Interviewer: The surface this binder covers is made mostly of loops, on a universal stress protein from Hyphomicrobiales. The binder is a helical miniprotein of 79 residues.

Target sequence: MAGGKRLLCCVNGSAHAVRAVELACRLGPALGLGLTFLVVNHLRSASGFPPIRALQPEEAKEILDTAVRYARTHGIHDVGAEALEAADVAACVLDYARTRDIEHIVVGTGNPPFIGRLLIGSVSEAIVSGAHCPVTVAR

Starting binder: MSEEEIRREIERLKRIAEGYGVLQRYLDALLEKLQRGGATPASLEEWRRVFFDAVAEVDDEEVYRRVRREVDRFLKRLQ

The two are predicted to dock like this:
């Protein structure tokens, strides 16, 4: 495990995740924080149907590998990555951040561009509202 | 709708949702349920709610609009 105080960057594989990764790689060093990239694979259930994950395991790994590679090519050596599964993505992120004493969270807006000028997505909104530490929303 | 019509329609919907694996998997799950004869109005409504929640994350406007319209139309034909 990477030591020291950490900035948590939440990634999902959308275009917004790219902006979050880029911003985290600028903020982490500026704040003297190591980076942890987190993907939470949304597990959705409907009564009468088997649960379905938003991402295949390989997709989650590729998202994290891409983020870590970006960080390393930009000179960031204190970088970690973790993949989790959850039905409540925001709660999962908030619990992770609290239990690991995360000092700063970076998230994307969470909405598609054609909707998102008006709103932050519900997951990102919930993280902003519930976080114990500063949250930066990457646009 | 006959079993063949249902299969054809699901495959058409999957082509509209090309590039969105989670939507593909939900459509496959719906097909399997319909083929086994276990789909009730309540279960279809549950599936619809969860599917459209996933559609809200689609980042291509044309796919977003077409999937919402075409899947809703298909579900109405089932009832």
């Amino acid at each position: 495990m990477a030591g020291g105080k950490r900035l948590l960057c939440c990634v999902n594989g959308s275009a917004h995740a790219v902006r979050a990764v880029e911003l985290a790689c600028r903020l982490g060093p500026a704040l003297g924080l190591g980076l942890t990239f987190l993907v939470v694979n949304h597990l959705r259930s409907a009564s009468g149907f088997p649960p379905i994950r938003a991402l295949q395991p390989e997709e989650a790994k590729e998202i994290l590998d891409t983020a870590v590679r970006y960080a390393r090519t930009h000179g960031i050596h204190d970088v970690g990555a973790e993949a989790l599964e959850a039905a409540d993505v925001a709660a999962c992120v908030l619990d992770y951040a609290r239990t690991r004493d995360i000092e700063h969270i970076v998230v994307g807006t969470g909405n598609p561009p054609f909707i998102g000028r008006l709103l932050i997505g519900s997951v990102s909104e919930a993280i902003v509202s519930g976080a114990h530490c500063p949250v930066t929303v990457a646009r | 709708m006959s079993e063949e019509e249902i299969r054809r329609e699901i495959e058409r919907l999957k082509r509209i949702a090309e590039g969105y694996g989670v939507l593909q998997r939900y459509l496959d799950a719906l097909l399997e349920k319909l083929q086994r004869g276990g789909a009730t109005p309540a279960s279809l409504e549950e599936w619809r709610r969860v599917f459209f929640d996933a559609v809200a994350e689609v980042d291509d406007e044309e796919v977003y609009r077409r999937v919402r319209r075409e899947v809703d139309r298909f579900l109405k034909r089932l009832q």

How do they fit together?

Designer: The binder's second and third helices meet the target loop running from Arg44 to Gln56, while its fourth helix touches target Phe114 and Ile115. All structures here are computed, and each effect on binding is a prediction from the modelled interface rather than a measurement. Every step is compared with the parent sequence, the best design up to that point.

Interviewer: Does changing binder alanine 29 to serine leave less affinity for the target?

Designer: Yes, it is predicted to retain less. Either residue, in the second helix, only grazes target Phe49 and Ile52, and binder Glu57 even gains a backbone hydrogen bond to target Asn111. The contacts don't explain the drop, though serine's weaker preference for helices may contribute.

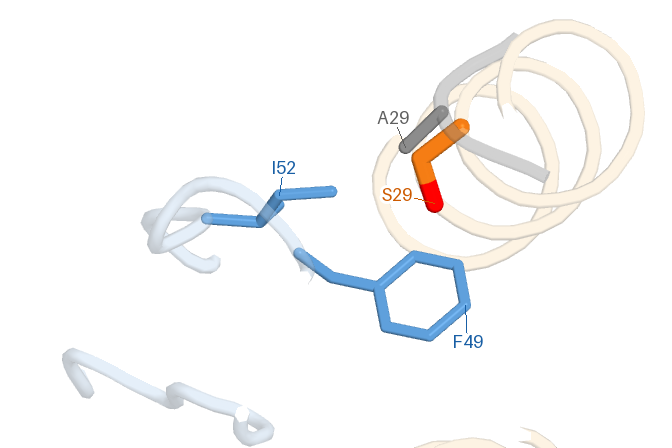
Alanine 29 to serine beside target Phe49 and Ile52, with the old side chain gray, the new one orange and target residues blue. Throughout, dashed lines are the polar contacts of just the one model drawn; only those that persist from model to model count as bonds in the text.

Interviewer: My budget only covers improvements. Does lysine 33 to asparagine, also in the second helix, qualify?

Designer: It doesn't; predicted binding goes down. Lysine lies against target Gly48 and Phe49 and hydrogen bonds to the Gly48 backbone. Asparagine keeps only Phe49, probably because it is too short to reach further. Other contacts shift both ways, including the loss of binder Leu30's contact with Phe49.

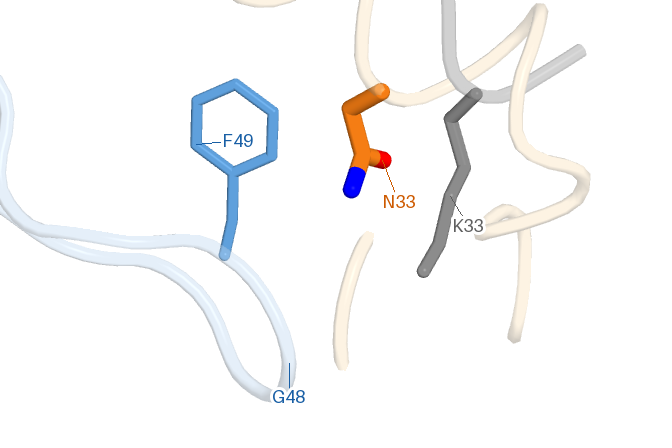
Lysine 33 to asparagine, with target Gly48 and Phe49.

Interviewer: True or false: serine 43 to methionine, in the third helix, makes the binder hold less tightly.

Designer: False; it is predicted to bind more tightly. Serine hardly reaches target Ser47 and Phe49, whereas methionine rests against Gly48, and binder Glu46 gains a hydrogen bond to the Ser47 backbone. A long, flexible side chain plausibly suits the exposed backbone at a glycine. Binder Lys33 loses its packing with Gly48, and Tyr64 with target Ile115, but this variant becomes the parent sequence.

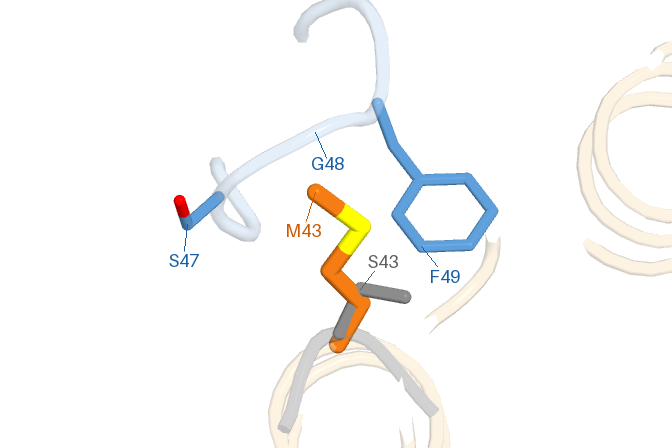
Serine 43 to methionine, with target Ser47, Gly48 and Phe49.

Interviewer: Quick question: does alanine 29 to glutamate improve binding?

Designer: No, predicted binding stays about the same. Glutamate reaches target Pro50, but among other shifts, binder Arg25 loses its hydrogen bond to the backbone of target Ala54. Glutamate suits helices better than serine does, which may be why it is tolerated. Ala29 stays.

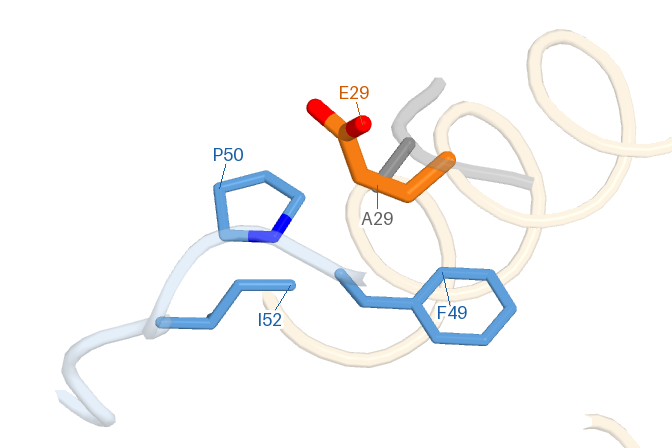
Alanine 29 to glutamate, with target Phe49, Pro50 and Ile52.

Interviewer: Would I regret ordering tyrosine 26 to phenylalanine, in the second helix?

Designer: No, it improves predicted binding. Both rings sit against target Arg44 and Ile52. With the hydroxyl gone, binder Val50 gains contact with target Ser45, binder Ala54 meets Arg44, and Glu57 makes a backbone hydrogen bond to target Asn111. Perhaps the plain ring lets the third helix settle closer. The parent sequence now carries Phe26 and Met43.

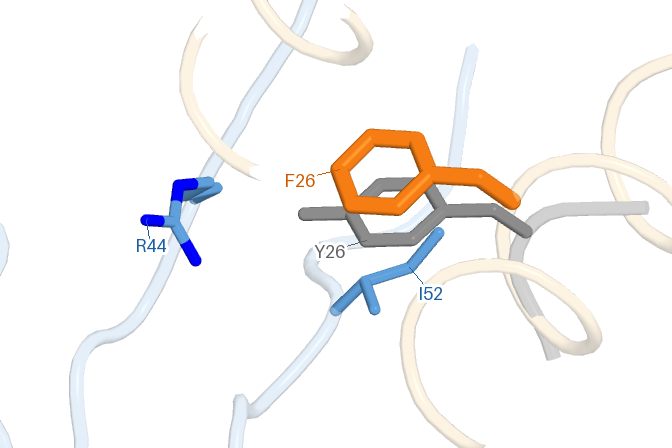
Tyrosine 26 to phenylalanine, with target Arg44 and Ile52.

Interviewer: Does glutamate 57 to aspartate, in the third helix, give up any affinity?

Designer: No, it is expected to retain about the same. Both acids form a salt bridge with target Arg44 and a backbone hydrogen bond to Asn111, so the shorter one apparently reaches far enough. Glu57 stays.

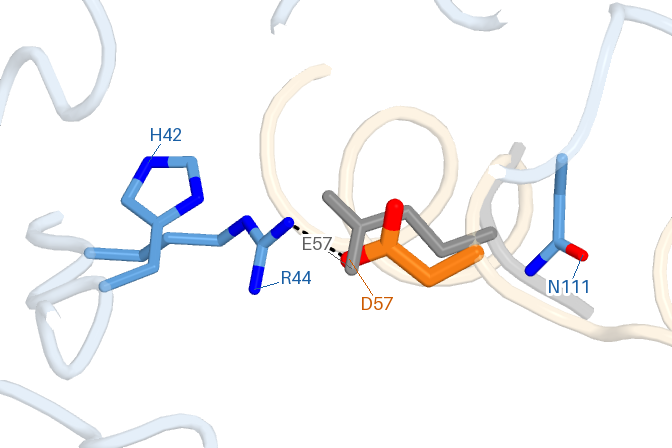
Glutamate 57 to aspartate, with target His42, Arg44 and Asn111.

Interviewer: Does valine 50 to alanine, in the same helix, earn a place in my budget?

Designer: It doesn't; predicted binding is flat. Valine nestles against target Arg44, Ser45 and Ala46, while alanine just brushes Arg44 and Ser45. That packing seems to add little, but the substitution brings no gain and is set aside.

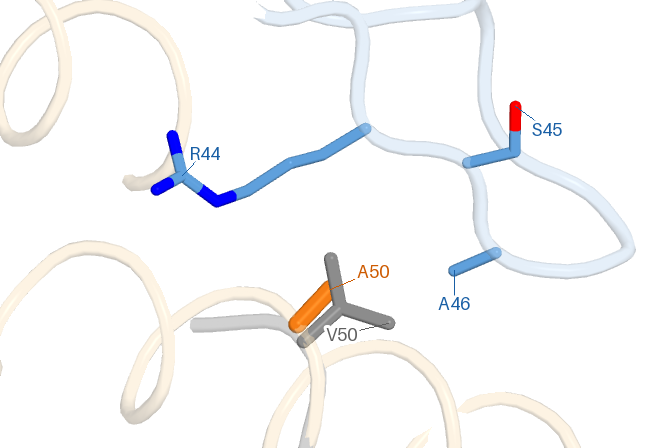
Valine 50 to alanine, with target Arg44, Ser45 and Ala46.

Interviewer: True or false: methionine 43 to tyrosine weakens binding.

Designer: True, and the predicted loss is large. Tyrosine keeps target Gly48 and adds Phe49, which binder Phe26 and Val50 now touch too. But binder Leu30 and Lys33 lose Phe49, and Lys33 loses its hydrogen bond to the Gly48 backbone. The rigid ring seems to draw the loop away from those second-helix partners.

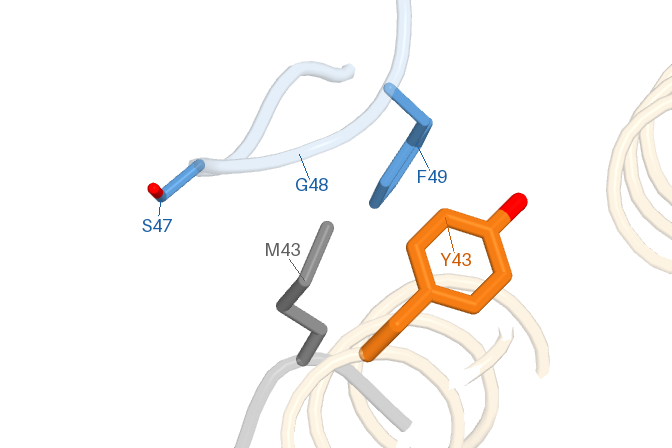
Methionine 43 to tyrosine, with target Ser47, Gly48 and Phe49.

Interviewer: Does tyrosine 64 to phenylalanine, in the fourth helix, make it bind better?

Designer: No, computed binding is about level. Tyrosine touches target Phe114, and phenylalanine touches both Phe114 and Ile115. The hydroxyl looks dispensable on this hydrophobic patch, yet the added contact brings no clear benefit. Tyr64 stays.

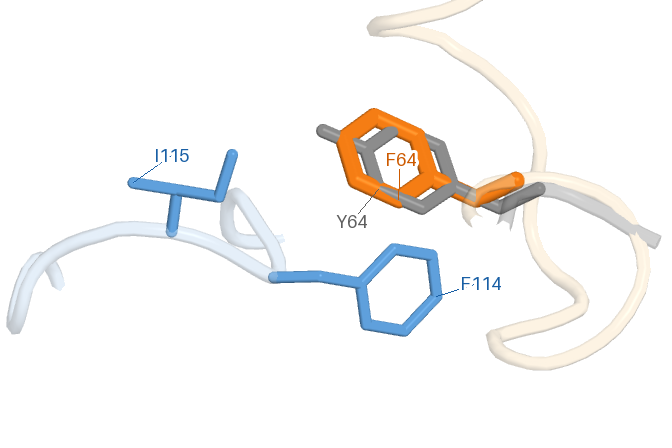
Tyrosine 64 to phenylalanine, with target Phe114 and Ile115.

Interviewer: Is aspartate 59 to valine an order I'd regret?

Designer: Not really; predicted binding is essentially unchanged. Either residue, in the loop after the third helix, only skims target Asn111 and Phe114. Binder Ala56 and Glu57 gain hydrogen bonds to target Asn111 and His42 respectively, while Val50 loses target Ser45 and Ala46. Those shifts may cancel, and the parent sequence stands.

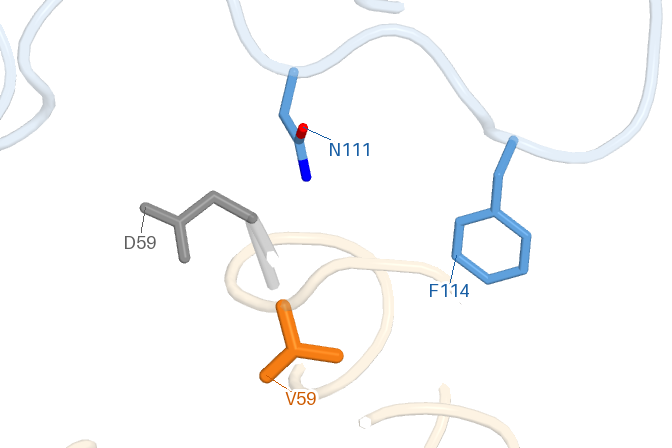
Aspartate 59 to valine, with target Asn111 and Phe114.

Interviewer: Does alanine 54 to aspartate, in the binder's third helix, retain less affinity?

Designer: Yes, far less, by prediction. Alanine fits against target Arg44, and aspartate turns that contact into a salt bridge, while binder Arg25 gains one with target Glu59. However, Val50 loses target Ser45, and Glu57 loses its backbone bond to Asn111. Binder Asp53 and Glu57 already pair with Arg44, so another acid may crowd the site and repel its neighbors.

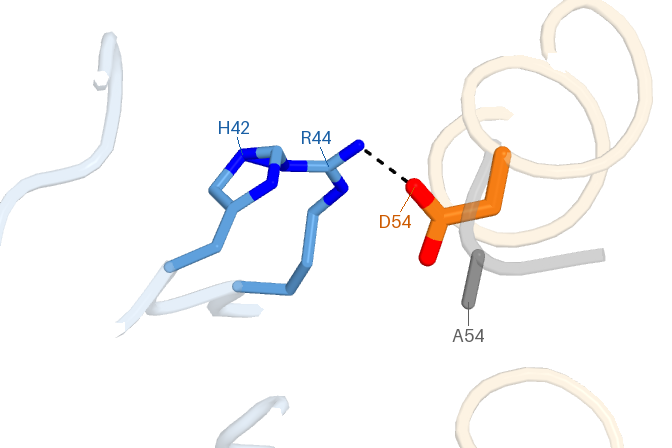
Alanine 54 to aspartate, with target His42 and Arg44.

Interviewer: On my improvements-only budget, does tryptophan 47 to tyrosine qualify?

Designer: It doesn't; modelled binding holds steady. Either aromatic in this third-helix position leans on target Phe49, so the smaller one appears sufficient. Binder Arg25 picks up target Ile52 as Val50 lets go of target Ala46. Trp47 stays.

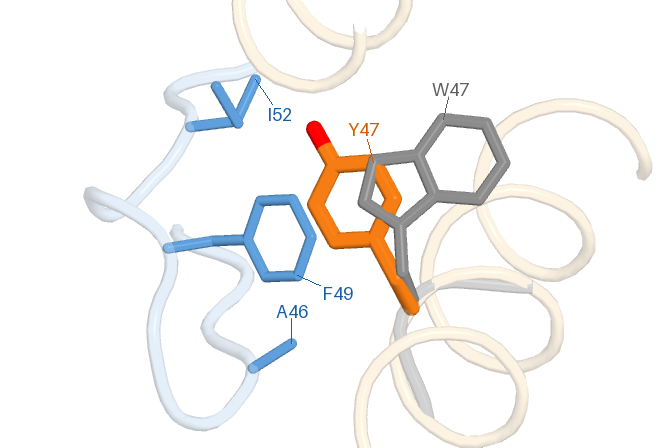
Tryptophan 47 to tyrosine, with target Ala46, Phe49 and Ile52.

Interviewer: True or false: methionine 43 to phenylalanine binds less tightly than the parent sequence.

Designer: True, it is predicted to bind much less tightly. Like tyrosine, the ring adds target Phe49 to the Gly48 contact, and again binder Leu30 and Lys33 lose Phe49 while Phe26 gains it. Since this happens without a hydroxyl, the ring's bulk is the likely cause. Met43 stays.

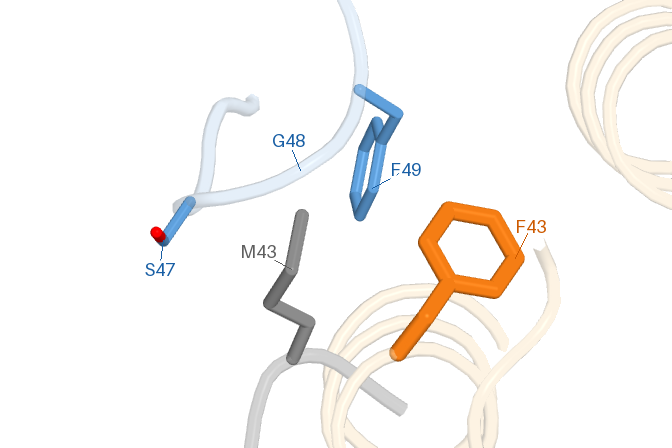
Methionine 43 to phenylalanine, with target Ser47, Gly48 and Phe49.

Interviewer: Does glutamate 61 to arginine, in the fourth helix, help binding?

Designer: No, predicted binding stays much the same. Both side chains lie along target Phe114. Reversing the charge makes little difference, which suggests the contact uses their hydrocarbon stems. The substitution isn't kept.

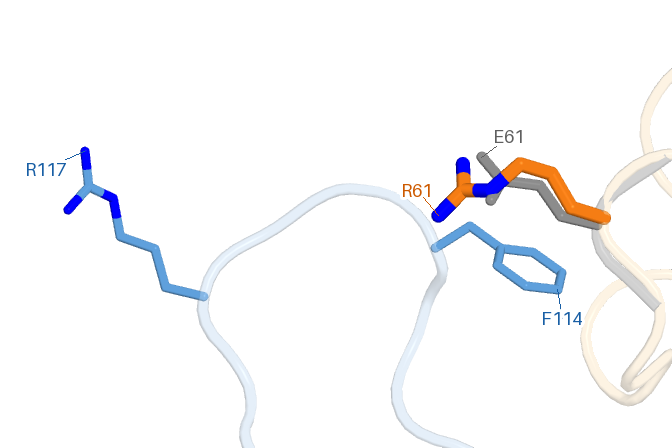
Glutamate 61 to arginine, with target Phe114 and Arg117.

Interviewer: Would I be sorry to order glutamate 18 to arginine?

Designer: Not really; no clear change in binding is predicted. In this binder loop, neither residue makes lasting contact with the target. Elsewhere, Tyr64 regains target Ile115 and Glu57 loses its backbone bond to Asn111. Glu18 stays.

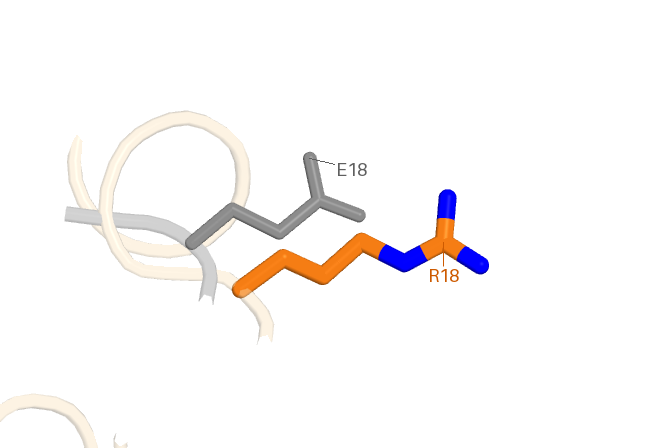
Glutamate 18 to arginine, with no target residue near enough to draw.

Interviewer: Does glutamate 61 to tyrosine cost any affinity?

Designer: No, predicted affinity is about equal. The ring takes over glutamate's contact with target Phe114, although binder Glu57 loses its backbone bond to Asn111. An aromatic partner for Phe114 evidently offers no advantage here, so the parent sequence is kept.

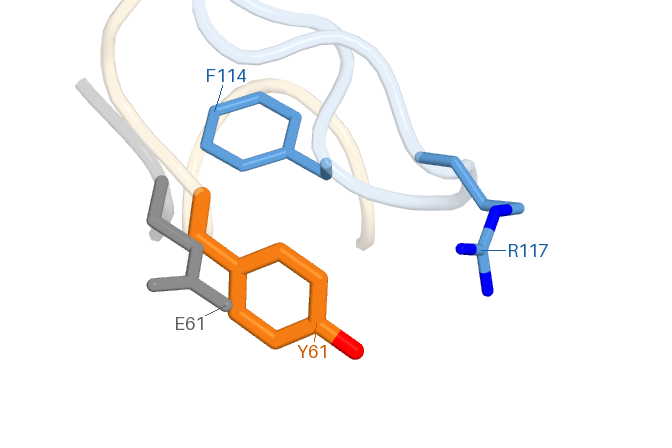
Glutamate 61 to tyrosine, with target Phe114 and Arg117.

Interviewer: And does glutamate 61 to serine make my budget?

Designer: It doesn't; predicted binding falls sharply. The variant can't be placed reliably on the target, so its contacts are unknown. Glutamate, arginine and tyrosine all reach target Phe114, and serine may be too short or may unsettle the helix, but that is only an inference.

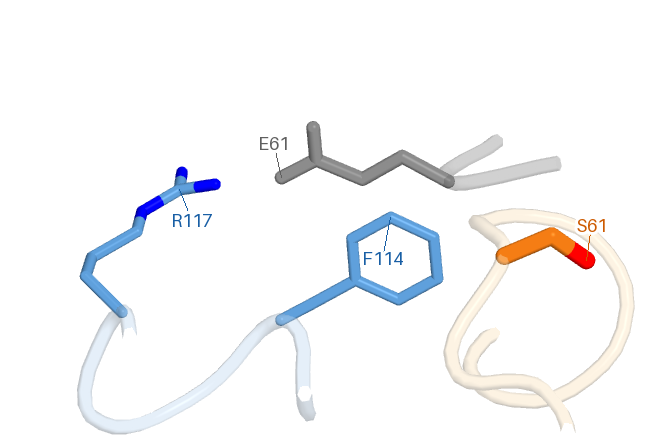
Glutamate 61 to serine, with the variant laid onto the earlier design's pose beside target Phe114 and Arg117.

Interviewer: Which design comes out best overall?

Designer: The one combining serine 43 to methionine with tyrosine 26 to phenylalanine. It is predicted to bind far better than the starting design, and its interface is modelled with confidence.

Final binder: MSEEEIRREIERLKRIAEGYGVLQRFLDALLEKLQRGGATPAMLEEWRRVFFDAVAEVDDEEVYRRVRREVDRFLKRLQ

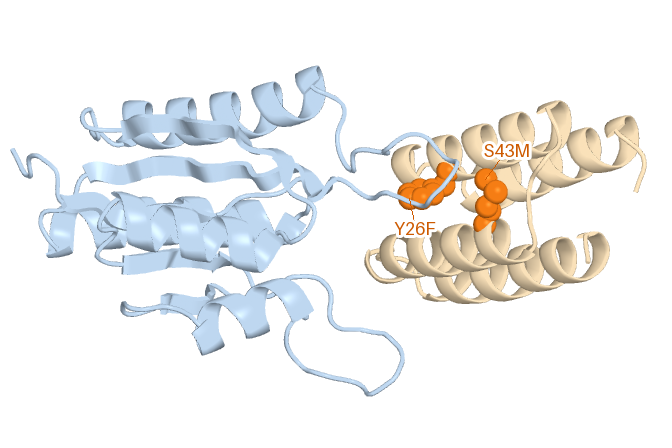
The whole final complex, with the target pale blue, the binder pale orange and the side chains that differ from the start as orange spheres.

Interviewer: So what does this target want from a binder?

Designer: Around target Gly48 and Phe49, the predictions favor a flexible methionine at binder position 43, a long lysine at 33 to reach the backbone, and an aromatic at 47, with Leu30 also against Phe49. Further along the loop, binder Val22 and Arg25 meet target Ala54, although neither is varied here.

At target Arg44, they favor phenylalanine at binder position 26, a small alanine at 54, and the acids at 53 and 57, with either acid serving at 57. By target Phe114, they favor a sizeable side chain at 61, whatever its charge, and accept tyrosine or phenylalanine at 64.

They argue against aromatic rings at 43, aspartate at 54, asparagine at 33, and serine at 29 or 61. A new contact, even a salt bridge, can come with weaker predicted binding when existing ones are disturbed.